The target was the ribonuclease VapC from an unclassified member of the Chloroflexota.

Target sequence: MSRVFVDTSALLALLDRADPRHEPARAAFETLADSELMTHGYVVAETIAVTRRRLGVEGVITLLDDILPVIDVAPVEPAMHVKAQALYRESLSSGTSFVDRVSLAVIERDGITSALALDPDLAGPGLTLLPPP

Starting nanobody, numbered sequentially along the chain: QVQLVESGGGSVQPGESLRLSCQASGRFIRGLAMAWYRQAPGKQRELVARIVSNDKTFYGDSAWGRFTISRDNTRNTVYLQMTSLNVEDTAVYYCNGRDLVRLLSGEKADYWGRGTQVTVSS

Predicted complex (target, then binder):
């Protein structure tokens, strides 16, 4: 099963054609047509909020109607939330966001080895970022 | 150039079933999000069902539990199986195809059929 985690950074770049990283993100997304794309609800909430601010209602409509339907959205279970919160508290100096801590927990739980992401902070052992940094 | 042609509409009585078909040409539907929309007289067009490229399906409130969208990539065809039809299902049903990759590139990505009439009356 070829599952690929989708991060906020990639979604934002996909939505904003003026983003200099738009074309790399779009090209990577196109290579994943036969892959199972997945994310979690905190990424969705974060992406909606940022998209609304940066791109307005039109960007949110594209996100909700066209992009999210092709992505499986997993719930964030209470135990995962608590674990991610503890890791976030422990590593405040790292700059890694709380949403990223939840993402790393989902990636570990589901054995994911590839991510559609433009944030190098998600890079780590056993996870390949698309597009490559 | 993608062209979509609907068929299978017609007149039926309440409680009966119909199967709509949408034949695509000019492109394989495998890479598209395909959908059925409908528009009743005096109403806005509304989503009935959508099937995305990974075969996940989504249904509008009016179709829940009664309609099933499916596709056959070898025949390049999308279907809408409608059961338990009632008078409020009377509408023109439109096939829609949407190419997300083209949409994200700012290109024409949205393709519509001409529609097929479904009429439910006793």
């Amino acid at each position: 099963m070829s599952r690929v985690f989708v991060d906020t950074s990639a979604l934002l770049a996909l939505l904003d054609r003026a983003d200099p990283r738009h074309e790399p993100a779009r090209a990577a997304f196109e290579t994943l047509a036969d892959s199972e794309l997945m994310t979690h609800g905190y990424v969705v909430a974060e992406t909606i909020a940022v998209t609304r601010r940066r791109l307005g209602v039109e960007g949110v409509i594209t996100l909700l109607d066209d992009i999210l339907p092709v992505i499986d959205v997993a719930p964030v279970e209470p135990a995962m939330h608590v674990k991610a919160q503890a890791l976030y508290r422990e590593s405040l100096s790292s700059g890694t966001s709380f949403v990223d801590r939840v993402s790393l927990a989902v990636i570990e739980r589901d054995g994911i080895t590839s991510a559609l992401a433009l944030d190098p902070d998600l890079a780590g052992p056993g996870l390949t970022l698309l597009p490559p940094p | 150039q993608v062209q979509l042609v609907e068929s299978g509409g017609g007149s039926v009585q309440p409680g009966e079933s119909l199967r709509l078909s949408c034949q695509a040409s000019g492109r394989f539907i495998r890479g598209l999000a395909m959908a059925w929309y409908r528009q009743a007289p005096g109403k806005q067009r509304e989503l009935v069902a959508r099937i995305v490229s990974n075969d996940k399906t989504f249904y509008g409130d009016s179709a829940w539990g009664r309609f099933t969208i499916s596709r056959d990539n070898t025949r390049n065809t999308v279907y809408l199986q409608m059961t338990s039809l009632n008078v409020e299902d009377t509408a023109v049903y439109y096939c829609n195809g949407r190419d997300l990759v083209r949409l994200l590139s700012g290109e024409k990505a949205d393709y519509w059929g001409r529609g097929t009439q479904v009429t439910v009356s006793s």

Every structure and change in binding described here came from computational prediction, not from laboratory measurement.

Engineered into the starting nanobody, the Leu103Gln replacement greatly loosened predicted binding. Leu103, in the binder's CDR3 loop, had rested against the target's Asp66, whereas the glutamine variant could not be placed reliably on the target. Although its neighbour was an acid, this position seemed to need a nonpolar side chain. The starting design remained the running best.

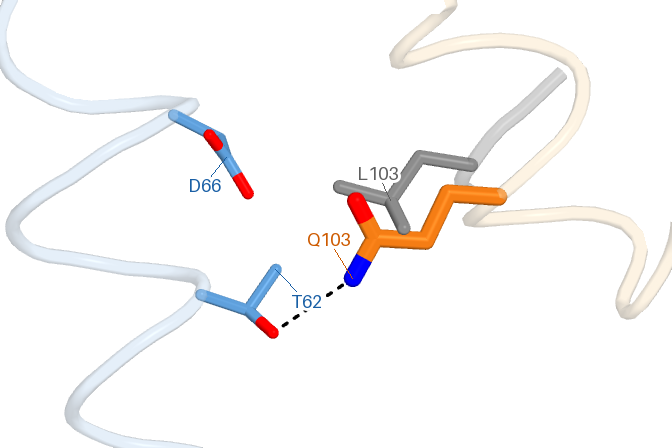
Leu103Gln is shown beside the target's Thr62 and Asp66, with the old side chain gray, the new one orange and target residues blue. These views use one predicted model apiece and draw its polar contacts as dashes; the text goes by what most predictions agree on, which may be fewer bonds.

Predicted binding with Leu103Val improved. Valine lay against the target's Asp66 as leucine had, and elsewhere the binder's Arg30 gained a salt bridge to the target's Asp34. A shorter side chain that was still nonpolar may have let the nanobody settle more comfortably. This variant became the running best.

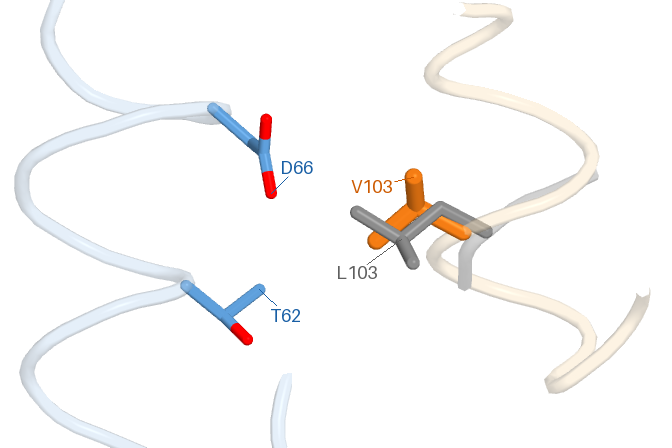
Leu103Val is shown with the target's Thr62 and Asp66.

Modelled affinity after Leu100Trp stood far below that of the running best. Leu100 in CDR3 had nestled against the target's Phe29 and Asp66, and with tryptophan no convincing bound arrangement emerged. Both side chains are hydrophobic, so the likely difficulty was fitting a broad, rigid ring into a space suited to leucine. Leu100 stayed.

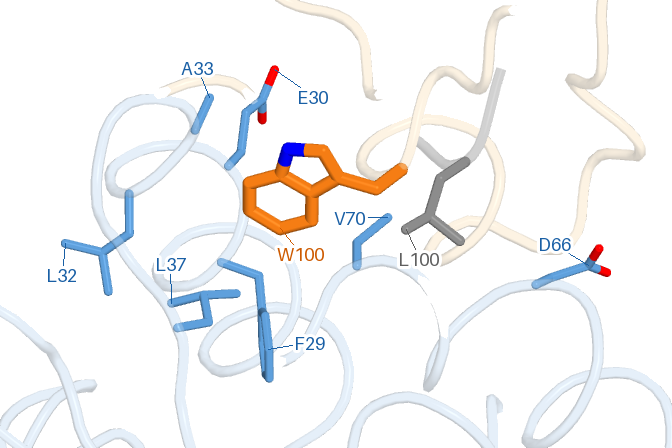
Leu100Trp appears among target residues including Phe29, Ala33, Asp66 and Val70.

Introduced into the running best, Arg98Phe was predicted to weaken binding severely. Arg98 in CDR3 had both leaned on the target's Asp66 and formed a salt bridge with it, while the variant's position on the target was uncertain. Phenylalanine offers bulk but no charge, which suggested that pairing with this acid mattered. The replacement was dropped.

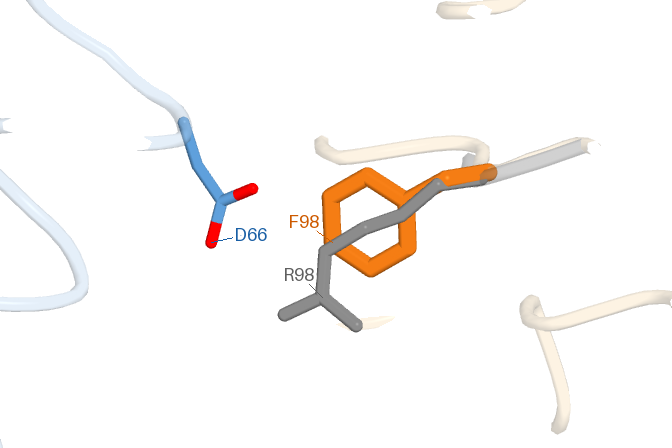
Arg98Phe is laid onto the earlier design's pose beside the target's Asp66.

Computed binding with Lys56Met worsened sharply. Lys56, in CDR2, had donated hydrogen bonds to the target's backbone at Pro69 and Ile71, and the methionine variant yielded no dependable complex. Methionine is similarly long and flexible but lacks the charged amino group, so the polar tip was probably what counted. Lysine was retained.

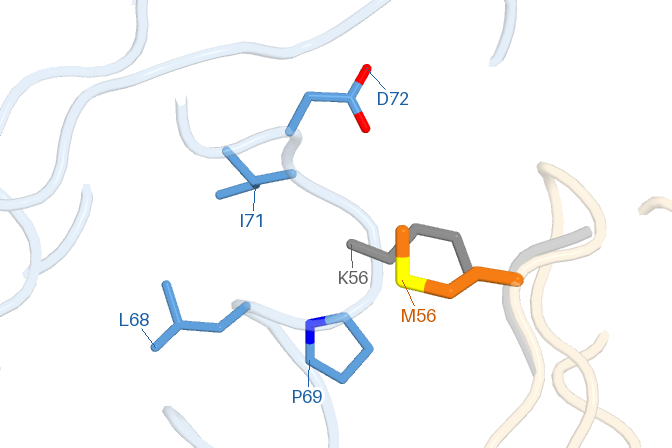
Lys56Met is overlaid on the earlier design's pose near the target's Leu68, Pro69, Ile71 and Asp72.

Expected affinity after Val101Met rose above that of the running best. Valine at this CDR3 position had touched only the target's Glu30, whereas methionine reached Arg26 and Phe29 on the same helix as well. Its longer, pliable chain plausibly covered more of the aromatic ring and the carbon stems of the charged residues. Met101 was carried forward alongside Val103.

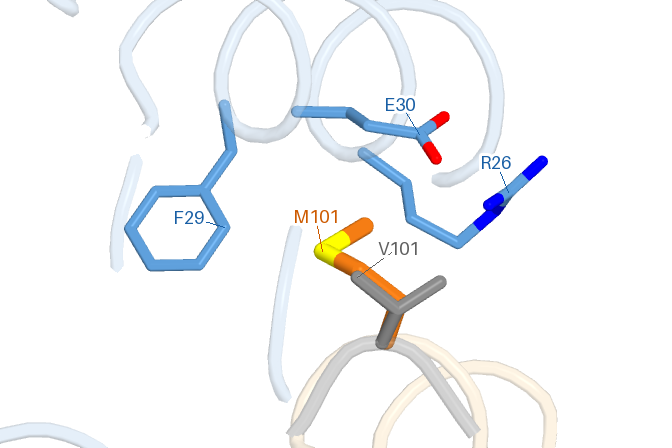
Val101Met is shown with the target's Arg26, Phe29 and Glu30.

Built into this new running best, Leu104Asn loosened modelled binding drastically. Leu104 in CDR3 had sat among the target's Leu14, Arg26, Phe29 and Ile67, with a backbone hydrogen bond to His22. The asparagine variant had no well-defined placement. Its amide would be costly to strip of water in such a greasy patch, a likely reason for the loss. Leucine was kept.

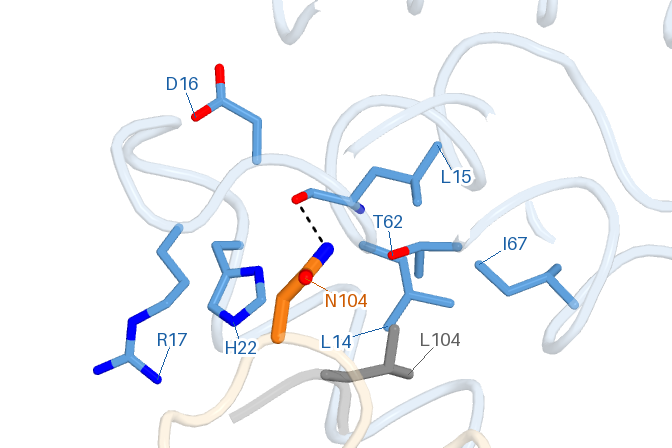
Leu104Asn appears with target residues including Leu14, Arg17, His22 and Ile67.

Binding with Asn54Gly/Phe58Tyr/Leu104Val was predicted to worsen. In CDR2, glycine gave up the hydrogen bond from Asn54 to the backbone of the target's Val70, while Tyr58 kept the ring contact with the target's Pro69 and added a hydrogen bond to its backbone. In CDR3, Val104 still met the target's Leu14 and Arg26 but lost Phe29, Ile67 and the bond to His22. The losses apparently outweighed the gain, though no single replacement could be blamed, and none was kept.

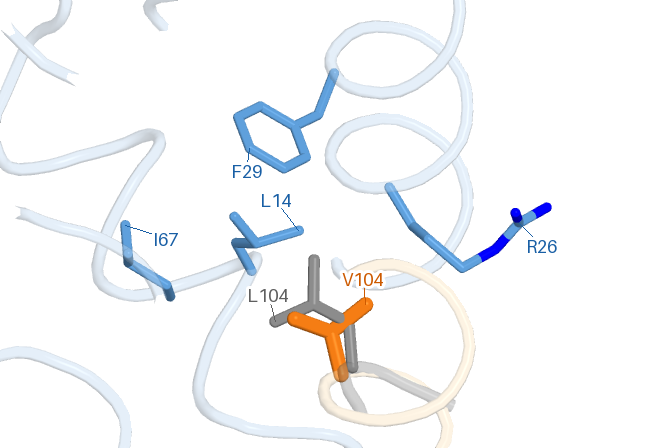
Leu104Val is shown with the target's Leu14, Arg26, Phe29 and Ile67.

Computed affinity after Arg30Lys stood about level with that of the running best. Arg30, in CDR1, had no consistent partner at this stage. Lysine formed a salt bridge with the target's Asp34, and the binder's Ser105 gained a hydrogen bond to the target's Arg26. These additions brought no clear benefit, perhaps because water competes well for such polar groups, and Arg30 stayed.

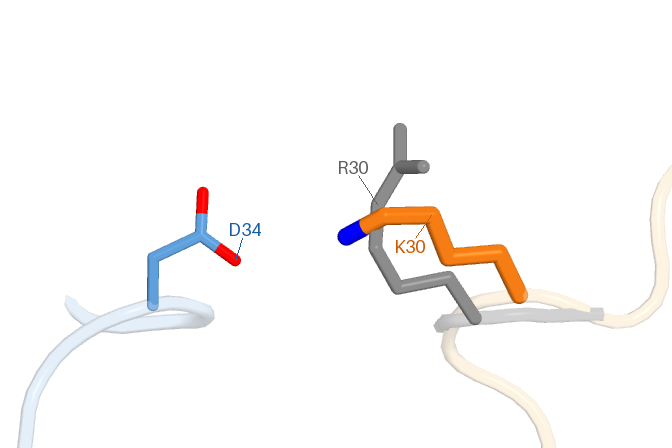
Arg30Lys is shown beside the target's Asp34.

Placed in the running best, Asn54Trp weakened predicted binding. The CDR2 asparagine's hydrogen bond to the backbone of the target's Val70 gave way to ring contacts with its Met1 and Ser35. Meanwhile, the binder's Val52 and Met101 lost touch with the target's Pro69 and Arg26, respectively. The large ring may have found new surface at the expense of the existing fit, and it was not adopted.

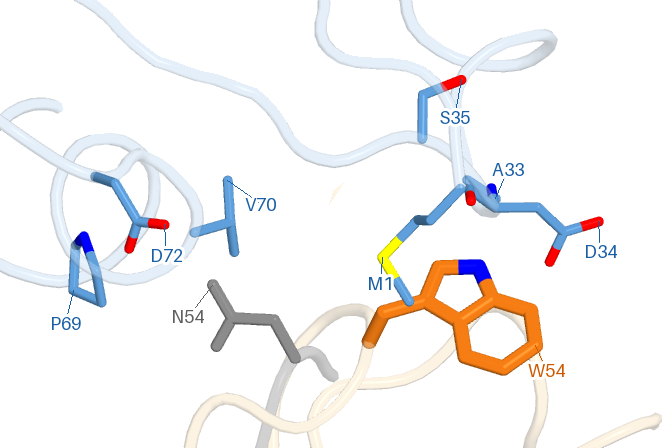
Asn54Trp appears among target residues including Met1, Ser35, Pro69 and Val70.

Modelled binding with Lys56Arg held roughly steady. In the running best, Lys56 now made a hydrogen bond to the backbone of the target's Ile71 and a salt bridge with its Asp72. Arginine bonded to the target's backbone at Pro69 and Ile71, without the salt bridge. Unlike methionine, it preserved a positive, hydrogen-donating tip, which probably explained the even trade. The running best was unchanged.

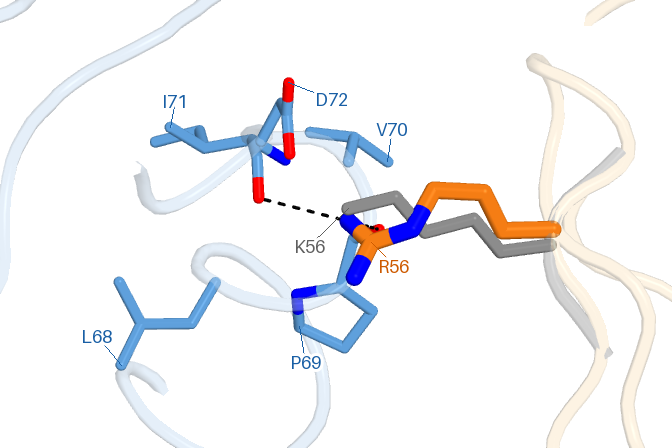
Lys56Arg is shown along the target's stretch from Leu68 to Asp72.

Predicted affinity after Val52Met/Leu104Ile/Ser105Glu remained close to that of the running best. Met52 in CDR2 covered the target's Pro69 and Val70 as valine had. Ile104 kept the target's Leu14 and Phe29, lost Arg26 and Ile67, and moved its backbone hydrogen bond from His22 to Arg17. Ser105 in CDR3 had only grazed the target's Arg17 and Arg26, whereas glutamate lay against Arg26 in a salt bridge and hydrogen-bonded to His22, but also approached the target's negatively charged Glu23. Gains and penalties may have cancelled, and the set was left behind.

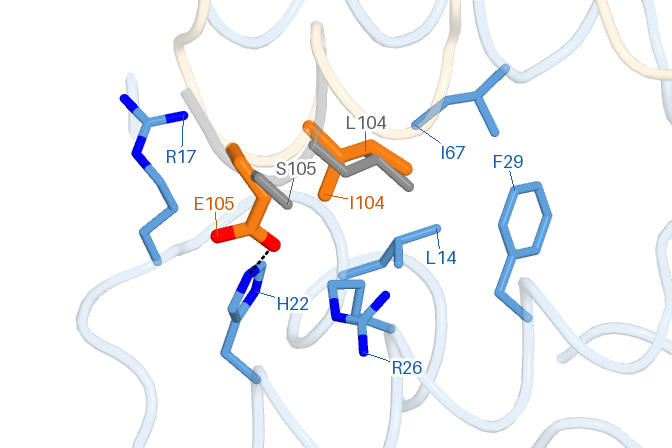
Leu104Ile/Ser105Glu is shown with the target's Leu14, Arg17, His22, Arg26, Phe29 and Ile67.

Engineered into the running best, Gly31Leu/Val52Tyr/Lys56Arg tightened computed binding. Leu31 in CDR1 just brushed the target's Ala33, where glycine had made no lasting contact. Tyr52 still covered the target's Pro69 and Val70 and added a hydrogen bond to the backbone of Asp65. Arg56 lay against the target's Pro69, bonded to the backbone at Leu68, Pro69 and Ile71, and kept the salt bridge with Asp72. Nearby, the binder's Asn54 shifted its hydrogen bond from the target's Val70 to Pro69, and the binder's Phe58 lost contact with that proline.

Since Lys56Arg alone had been neutral, the gain presumably required at least one of its companions. The contacts pointed toward Tyr52, but no round isolated it. All three replacements entered the running best.

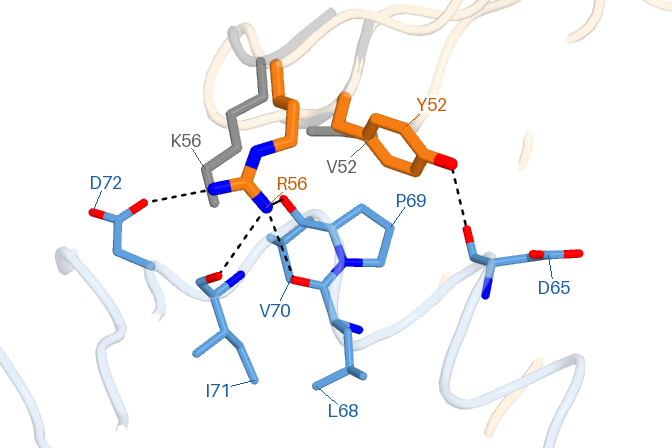
Val52Tyr/Lys56Arg is shown with the target's Asp65 and its stretch from Leu68 to Asp72.

Expected binding with Leu31Trp/Arg56Tyr/Arg98Lys declined. Trp31 made fuller contact with the target's Ala33, and Lys98 preserved both the packing and the salt bridge with the target's Asp66. Tyr56 still touched the target's Pro69 but surrendered the backbone hydrogen bonds and the pairing with Asp72. That loss was the likeliest cause, in keeping with the methionine result, although the other replacements could have contributed. The set was discarded.

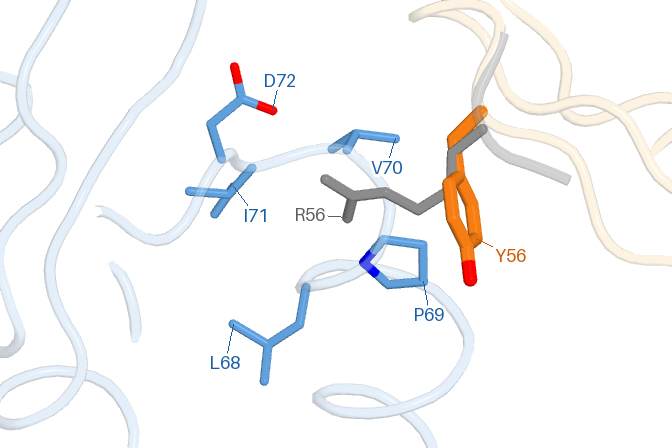
Arg56Tyr appears beside the target's residues Leu68 through Asp72.

Modelled affinity after Phe28Ser was about equal to that of the running best. Neither side chain at this CDR1 position engaged the target consistently, which probably explained why so large a chemical change mattered so little. The binder's Ser105 picked up a hydrogen bond to the target's Arg26, again without evident benefit. Phe28 remained.

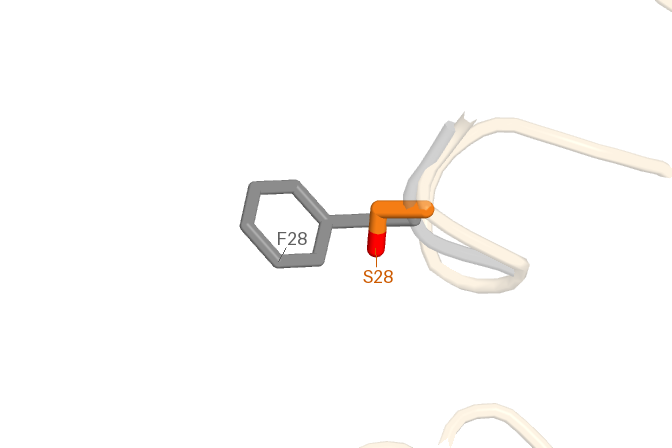
Phe28Ser is shown with no target residue close enough to be drawn.

Introduced into the running best, Leu100Asp loosened predicted binding. Where leucine had fitted against the target's Phe29 and Asp66, aspartate scarcely reached either. It removed nonpolar surface and brought a negative charge near an acid, both plausible penalties. New contacts from the binder's Val103 and Ser105 to the target's Asp66 and Arg26, respectively, did not compensate, and leucine stayed.

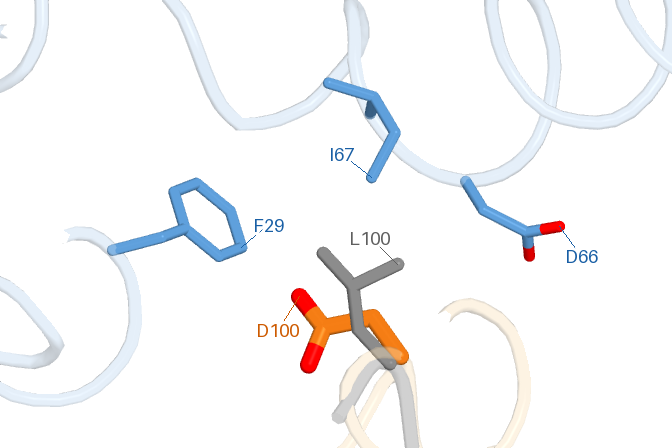
Leu100Asp is shown with the target's Phe29, Asp66 and Ile67.

Computed binding with Arg102Leu held about level. Although this position lay in CDR3, neither arginine nor leucine found a stable partner on the target, so the lost charge apparently mattered little. The replacement was not carried forward.

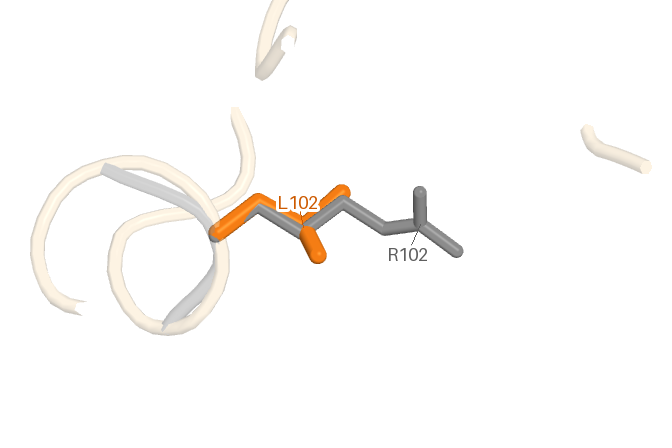
Arg102Leu is shown without target residues, none being near enough to draw.

The best design overall carried Gly31Leu/Val52Tyr/Lys56Arg/Val101Met/Leu103Val. It was predicted to bind far better than the starting nanobody, and its interface was modelled with confidence.

Final sequence: QVQLVESGGGSVQPGESLRLSCQASGRFIRLLAMAWYRQAPGKQRELVARIYSNDRTFYGDSAWGRFTISRDNTRNTVYLQMTSLNVEDTAVYYCNGRDLMRVLSGEKADYWGRGTQVTVSS

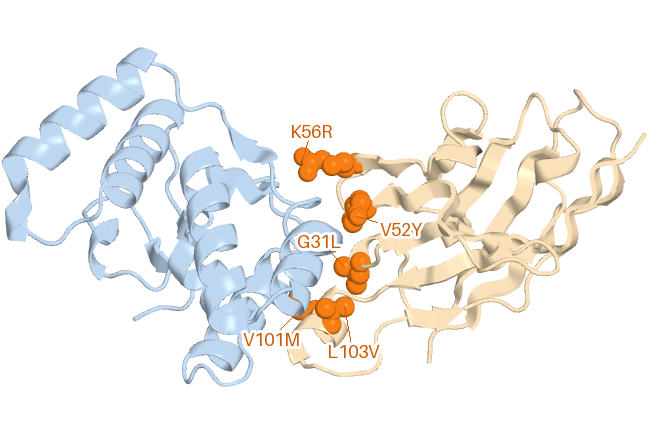
The whole final complex is shown with the target pale blue, the binder pale orange and the side chains that differ from the start as orange spheres.

Against this target, the predictions favored a CDR3 that laid nonpolar side chains on the helical surface around the target's Leu14 and Phe29. That meant leucine at binder position 100, the longer methionine at 101, and leucine at 104, where isoleucine was tolerated in one combination. Valine was preferred at binder position 103, although it had no steady contact in the final complex, and the binder's Arg98 supplied a positive partner for the target's Asp66.

In CDR2, the predictions favored hydrogen-bond donors facing the target's backbone from Asp65 to Ile71: asparagine at binder position 54, arginine or lysine at 56 within reach of the target's Asp72, and, as part of a combination, tyrosine at 52. Binder positions 28, 30 and 102 were indifferent to the replacements tried. The changes to avoid in the binder were polar side chains at 100, 103 or 104, tryptophan at 54 or 100, and loss of the positive charge at 56 or 98.